# A helical minibinder on the ribonuclease P protein

The surface covered by the binder, on the ribonuclease P protein component of Chloroflexus aurantiacus, was a stretch of β-strands flanked by helices and loops. Valine, isoleucine and threonine lined its floor, and arginines bordered it. The binder, a 78-residue miniprotein, met it mainly through helices 1 and 2.

Target sequence: MRRAYRLRRPEQFRRVRQEGRTFTSPWLILTVAPARRRTLRCGFVVSRRVGGAVQRNRARRRVREAVRLLLPRLTAGYDMVFTIRTPEVIDAPFTQLQDDITALLRQACLLPAPTNETVSPVSDTPLPQHERGSQ

Starting binder: QEEEEEEEEEEEVRRLSSSFFITIAELYLENEELDPDSEAARFYGSLLEEFIDIFDEALRSGDYAAFKRRRARLRARL

Here is the predicted structure of the unmutated complex.
Amino acid sequence: MRRAYRLRRPEQFRRVRQEGRTFTSPWLILTVAPARRRTLRCGFVVSRRVGGAVQRNRARRRVREAVRLLLPRLTAGYDMVFTIRTPEVIDAPFTQLQDDITALLRQACLLPAPTNETVSPVSDTPLPQHERGSQ
Amino acid sequence: QEEEEEEEEEEEVRRLSSSFFITIAELYLENEELDPDSEAARFYGSLLEEFIDIFDEALRSGDYAAFKRRRARLRARL
């Protein structure tokens, strides 16, 4: 993960403490808060119940990589902390880990609808937002 | 009506938990990078585990008053 996307210093965490929201899955806990900048930063914390240092580093790397692949699609202006709570993350199929993280990010409203230009005969850019006519 | 109040209390628990998860994450990550076997890393890792348990119990049981008391006790140790 690029350093600009990483929550690492105590001062960077301070603002998340006041306005954050928490979302859960069986494997992960996601905490999200608005950032004061138009940046997107992620921290990754591993419960010691996952195992020893080698196992925890492996779990952290797997989750960080799954999040990294989603970063270009995430809404900017937020700080996030992923807490890894179970050793199952170490050996889970990577696609299942990606699905779990995607579901958390959707609950947090950080993952907008994917661009679907290539498969539909309606290739014009329908607005992904609602444009409701008054009825 | 009681369901709406319970939903509001659960959301408050989730908001209060965010602050605590972030505080522990900051301290745990900082110490784990320096020395994952240090007493400080073990202390904040243990706090993280205790808070995960308190948070999960609150969501499972709906006993949000106990959550607030236990969170305050853990916070005082920071």

Nothing was tested at the bench: all structures and effects on binding were model predictions. Each trial mutated the binder and was compared with the incumbent, the best design up to that point.

## Helix 1 along the strands

Trial 1 combined S18A and L29Q and was predicted to be beneficial, giving a new incumbent. A18 gave up the serine's side-chain hydrogen bonds but still rested against target G20 and R21, with its backbone bonded to T22. Q29 only grazed target F44 and V45, where leucine had packed. These lost contacts did not explain the gain.

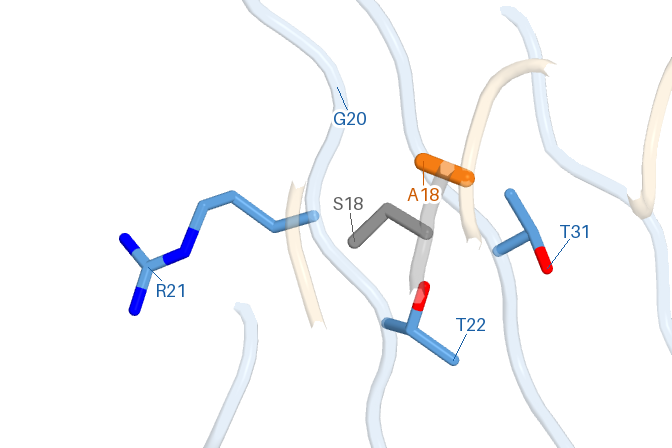
S18A beside target G20, R21, T22 and T31, with the old side chain gray, the new one orange and target residues blue. Here and below, any dashes link polar atoms that lie close in one sampled model; the discussion ignores those that don't recur across predictions.

Trial 2, Y28E with L59T, underperformed badly in silico. The tyrosine had lain against target V45 and R48 and hydrogen-bonded to the V46 backbone; glutamate merely brushed V45 and R60. In helix 2, T59 lost the leucine's faint touch on target T24, and the pose shifted. Losing the aromatic ring was the likelier cause, since a carboxylate covers valine poorly.

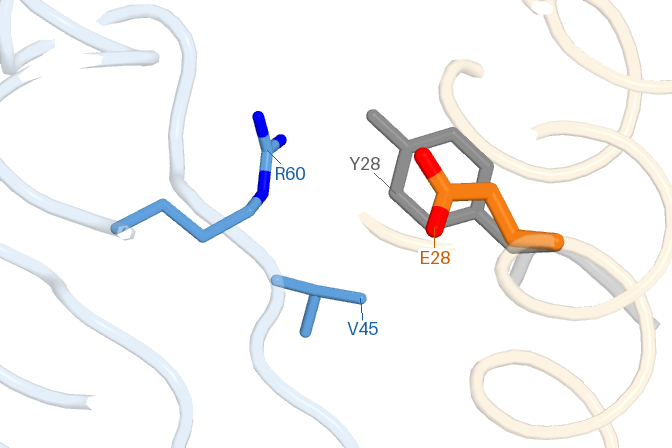
Y28E near target V45 and R60, with the old binder superposed on the new pose.

## The floor and its margins

Trial 3 paired L48F with R75L and was predicted to be deleterious. F48, in helix 2, added target V45 to the leucine's contact with T83, and L75, in helix 3, reached target F13. However, binder Y28 and E49 lost contacts with target R48 and R49, respectively, so the added packing may have disturbed the neighboring fit.

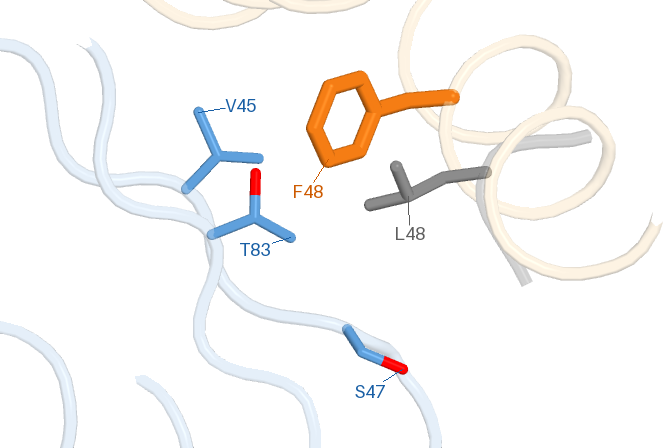
L48F with target V45, S47 and T83.

In trial 4, I22M and E49D outperformed the incumbent in silico and were carried forward. Isoleucine had packed on target T31 alone, whereas the longer, flexible methionine also reached V16, V32, D79, M80 and V81. In helix 2, the shorter D49 gained a hydrogen bond to target S47 while retaining contact with R49 and the R48 backbone. Either improved fit could have contributed.

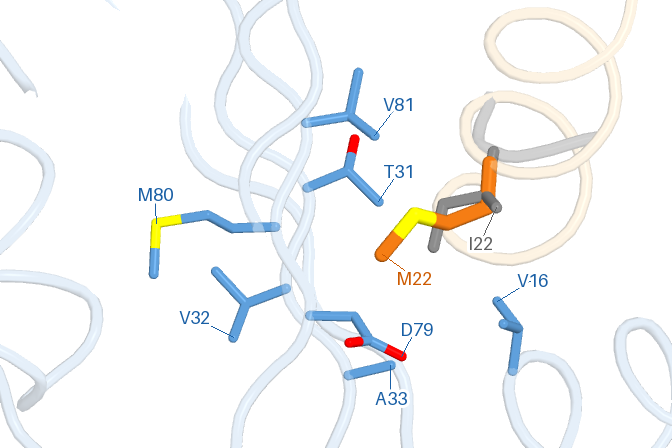
I22M among target V16, T31, V32, D79, M80 and V81.

Trial 5 introduced E2T and S19N, which were predicted to be neutral and were not retained. Position 2 stayed clear of the target. N19 kept the serine's contact with target R17 but not V16, a loss that apparently mattered little.

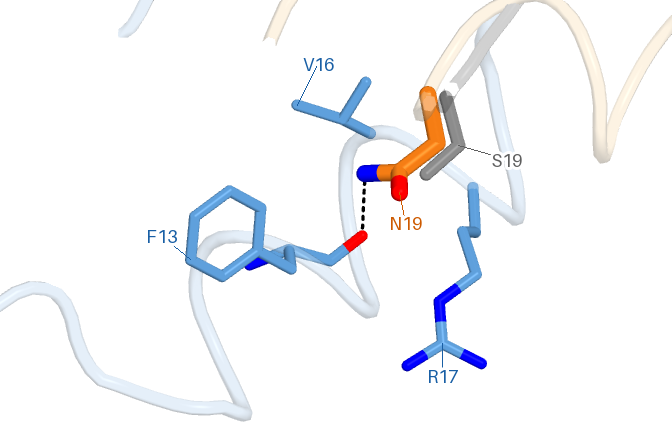
S19N near target F13, V16 and R17.

A18L and A25M, in trial 6, were predicted to be strongly deleterious. L18 reached target T31 and A33 but lost R21 and the backbone bond to T22. M25 contacted target V45 and V81, just as alanine had. Binder M22, L48 and D49 all lost packing, suggesting that extra bulk on helix 1 kept the binder from seating closely.

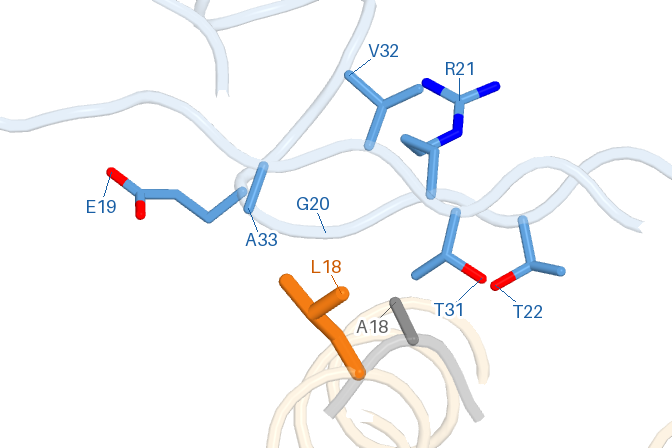
A18L with target G20, R21, T22, T31 and A33.

Trial 7, R15K with L48F, underperformed in silico. Lysine, like the arginine before it, scarcely met the target, while F48 again spanned target V45 and T83. Two setbacks with different partners suggested that the phenyl ring suited this site less well than leucine.

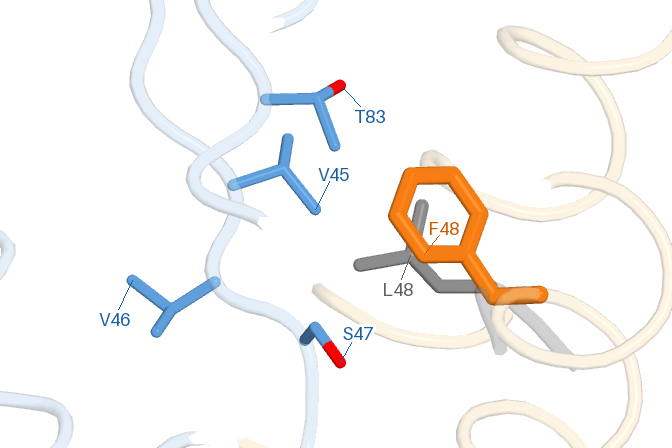
L48F beside target V45, V46, S47 and T83.

## Helix 2 beside the arginines

Trial 8 brought D56P and K68L, which were predicted to be beneficial and joined the incumbent. Proline replaced a salt bridge to target R85 with packing on T24, I29 and R85; L68, like the lysine, lay away from the target in helix 3. The pose shifted, loosening binder R14 and A18 but forming salt bridges from binder D53 to target R85 and from binder E26 to target R17. Proline often strains a helix, but here its compact nonpolar ring plausibly suited the floor while another acid took over the charge pairing.

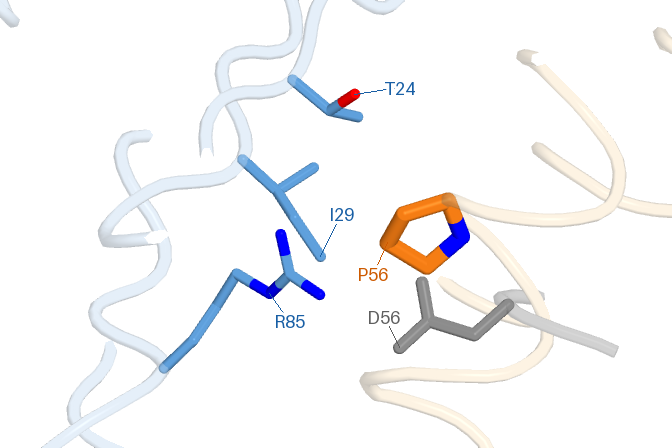
D56P against target T24, I29 and R85.

In trial 9, S19N with D49E fell far behind the incumbent in silico. N19 drew closer to target R17, forming a backbone hydrogen bond. E49 bonded to the backbone of target R49 instead of to S47, and the bridge from binder D53 to target R85 disappeared. Because S19N had been tolerated earlier, albeit in another pose, the longer acid was the likelier culprit.

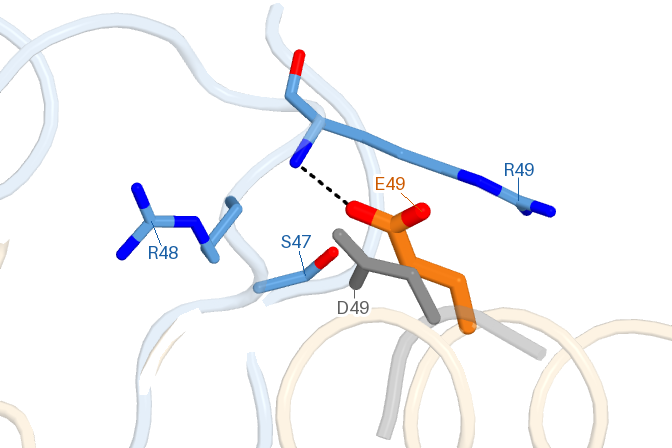
D49E near target S47, R48 and R49.

## The middle of helix 1

Trial 10, S17T plus F20L, was predicted to be deleterious. Neither position held a steady target contact before or after, yet binder E32 and D53 lost salt bridges to target R60 and R85, respectively. The effect was presumably indirect, perhaps through the binder's own packing.

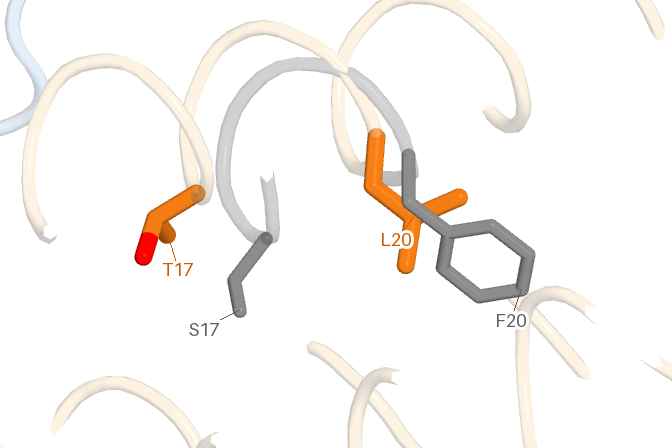
S17T and F20L, with no target residue near enough to draw.

S19N and F21L together underperformed in silico in trial 11. N19 again settled against target R17. Phenylalanine had packed on target I29, but the smaller leucine only skimmed it and the nearby threonines. Binder P56 also lost I29, hinting that the ring helped organize this patch.

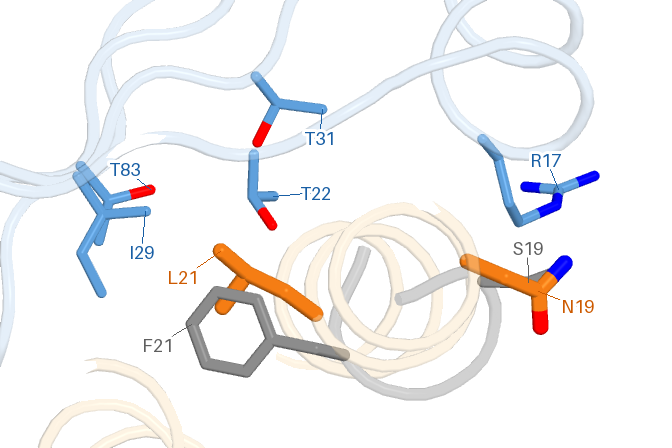
F21L and S19N with target R17, T22, I29, T31 and T83.

Trial 12 joined S17T to F21L and was predicted to be deleterious. T17 gained a contact with target T22, and this time L21 did pack on I29. Even so, binder P56 again lost target I29, and binder Y28 lost V46. Touching I29 seemed insufficient to replace the ring, although S17T may have shared the blame.

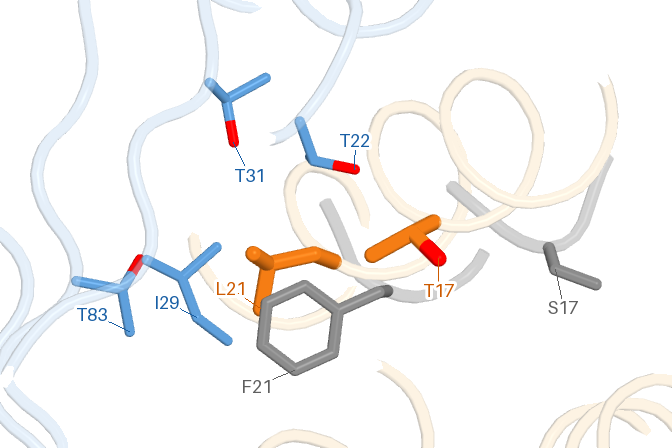
F21L and S17T near target T22, I29, T31 and T83.

## The basic rim and adjoining floor

In trial 13, I52V with D53T underperformed in silico. V52 kept the isoleucine's contact with target R85, bonded to it through the backbone, and added I29 and S47. Uncharged T53, however, could not maintain the aspartate's salt bridges to target R49 and R85, which probably outweighed those gains.

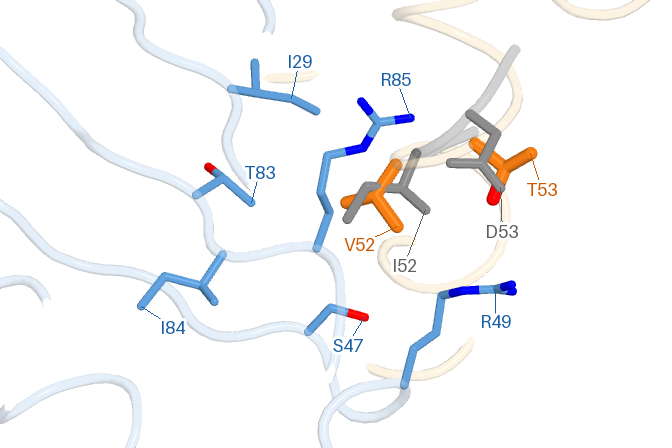
I52V and D53T with target I29, S47, R49 and R85.

Trial 14 combined F21I and D53K and was predicted to be severely deleterious. I21 retained target I29 and added T83, though binder P56 lost I29 once more. K53 forfeited both salt bridges and placed a positive charge near target R49. Charge reversal could explain the larger setback, but its effect was not separated from the loss of the ring.

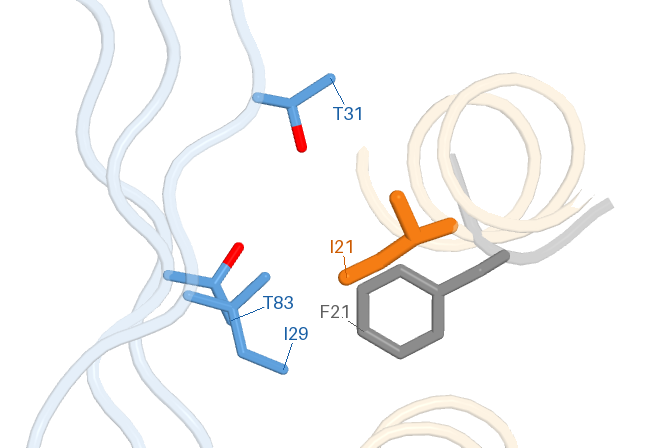
F21I beside target I29, T31 and T83.

D49E and P56S, in trial 15, underperformed by a wide margin in silico. E49 kept the hydrogen bond to target S47 and added a salt bridge to R49, so a broken S47 bond could not account for both glutamate setbacks. S56 hydrogen-bonded to target R85 but surrendered the proline's packing. As in trial 9, binder D53 lost target R85, suggesting that the longer acid unsettled helix 2 in this pose.

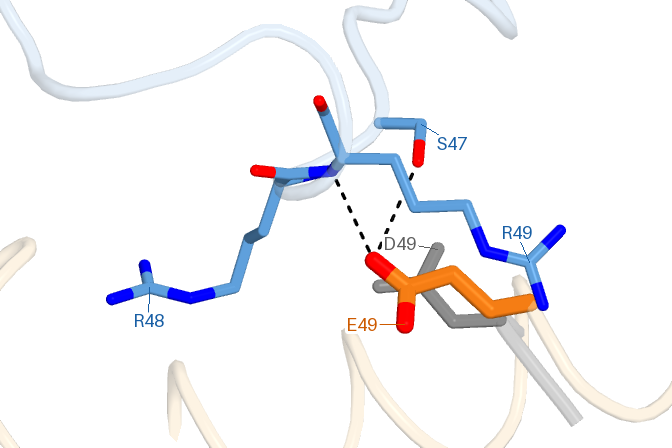
D49E with target S47, R48 and R49.

Trial 16, P36F with A41V, was predicted to be highly deleterious. In the loop after helix 1, proline's backbone had bonded to target R48; F36 instead bonded to R56 and packed on A53 and N57. V41, in helix 2, pressed on target R48, which alanine had only grazed. Binder D53, P56 and L59 all lost contacts, so an altered loop may have displaced that helix.

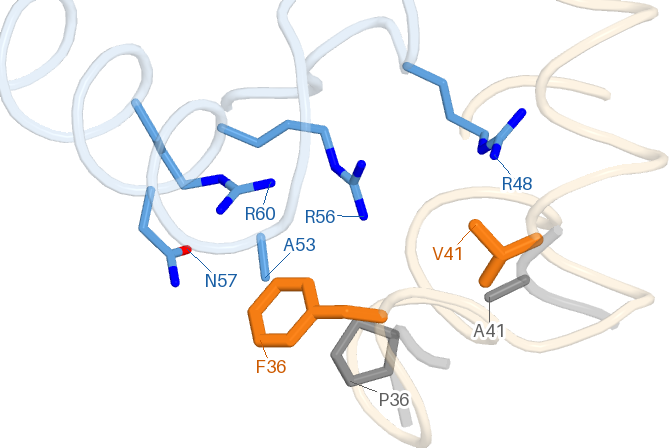
P36F and A41V near target R48, A53, R56, N57 and R60.

## The whole interface

The best design was that of trial 8, carrying S18A, I22M, L29Q, E49D, D56P and K68L. It far outperformed the starting binder in silico, with a confidently predicted interface.

Final binder: QEEEEEEEEEEEVRRLSASFFMTIAELYQENEELDPDSEAARFYGSLLDEFIDIFPEALRSGDYAAFLRRRARLRARL

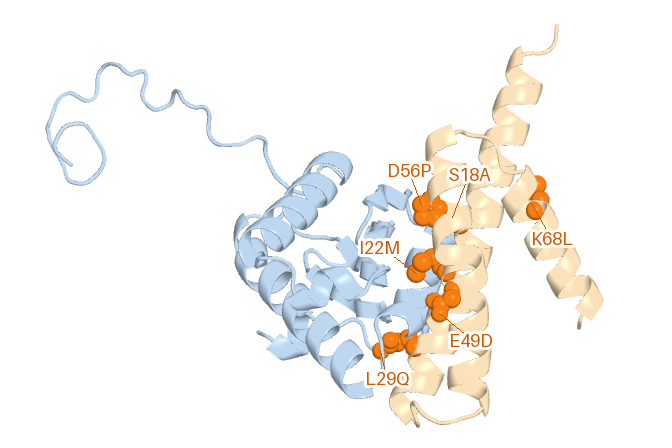
The final complex, with the target pale blue, the binder pale orange and side chains differing from the start as orange spheres.

The predictions favored close nonpolar packing on the floor: aromatic binder F21 on target I29, flexible M22 on T31 and V81, small A25 and aromatic Y28 on V45, and compact P56 on T24 and I29. Around the rim they favored acids, with binder E26 facing target R17, E32 facing R56 and R60, short D49 at S47, and D53 between R49 and R85.

Although mutations were only tried in pairs, the predictions argued against added bulk at binder positions 18, 25 and 48, removing the rings at 21, 28, 36 or 56, lengthening D49, and neutralizing or reversing the charge of D53. They favored side chains that preserved the seating of both helices over those that merely gained local contacts.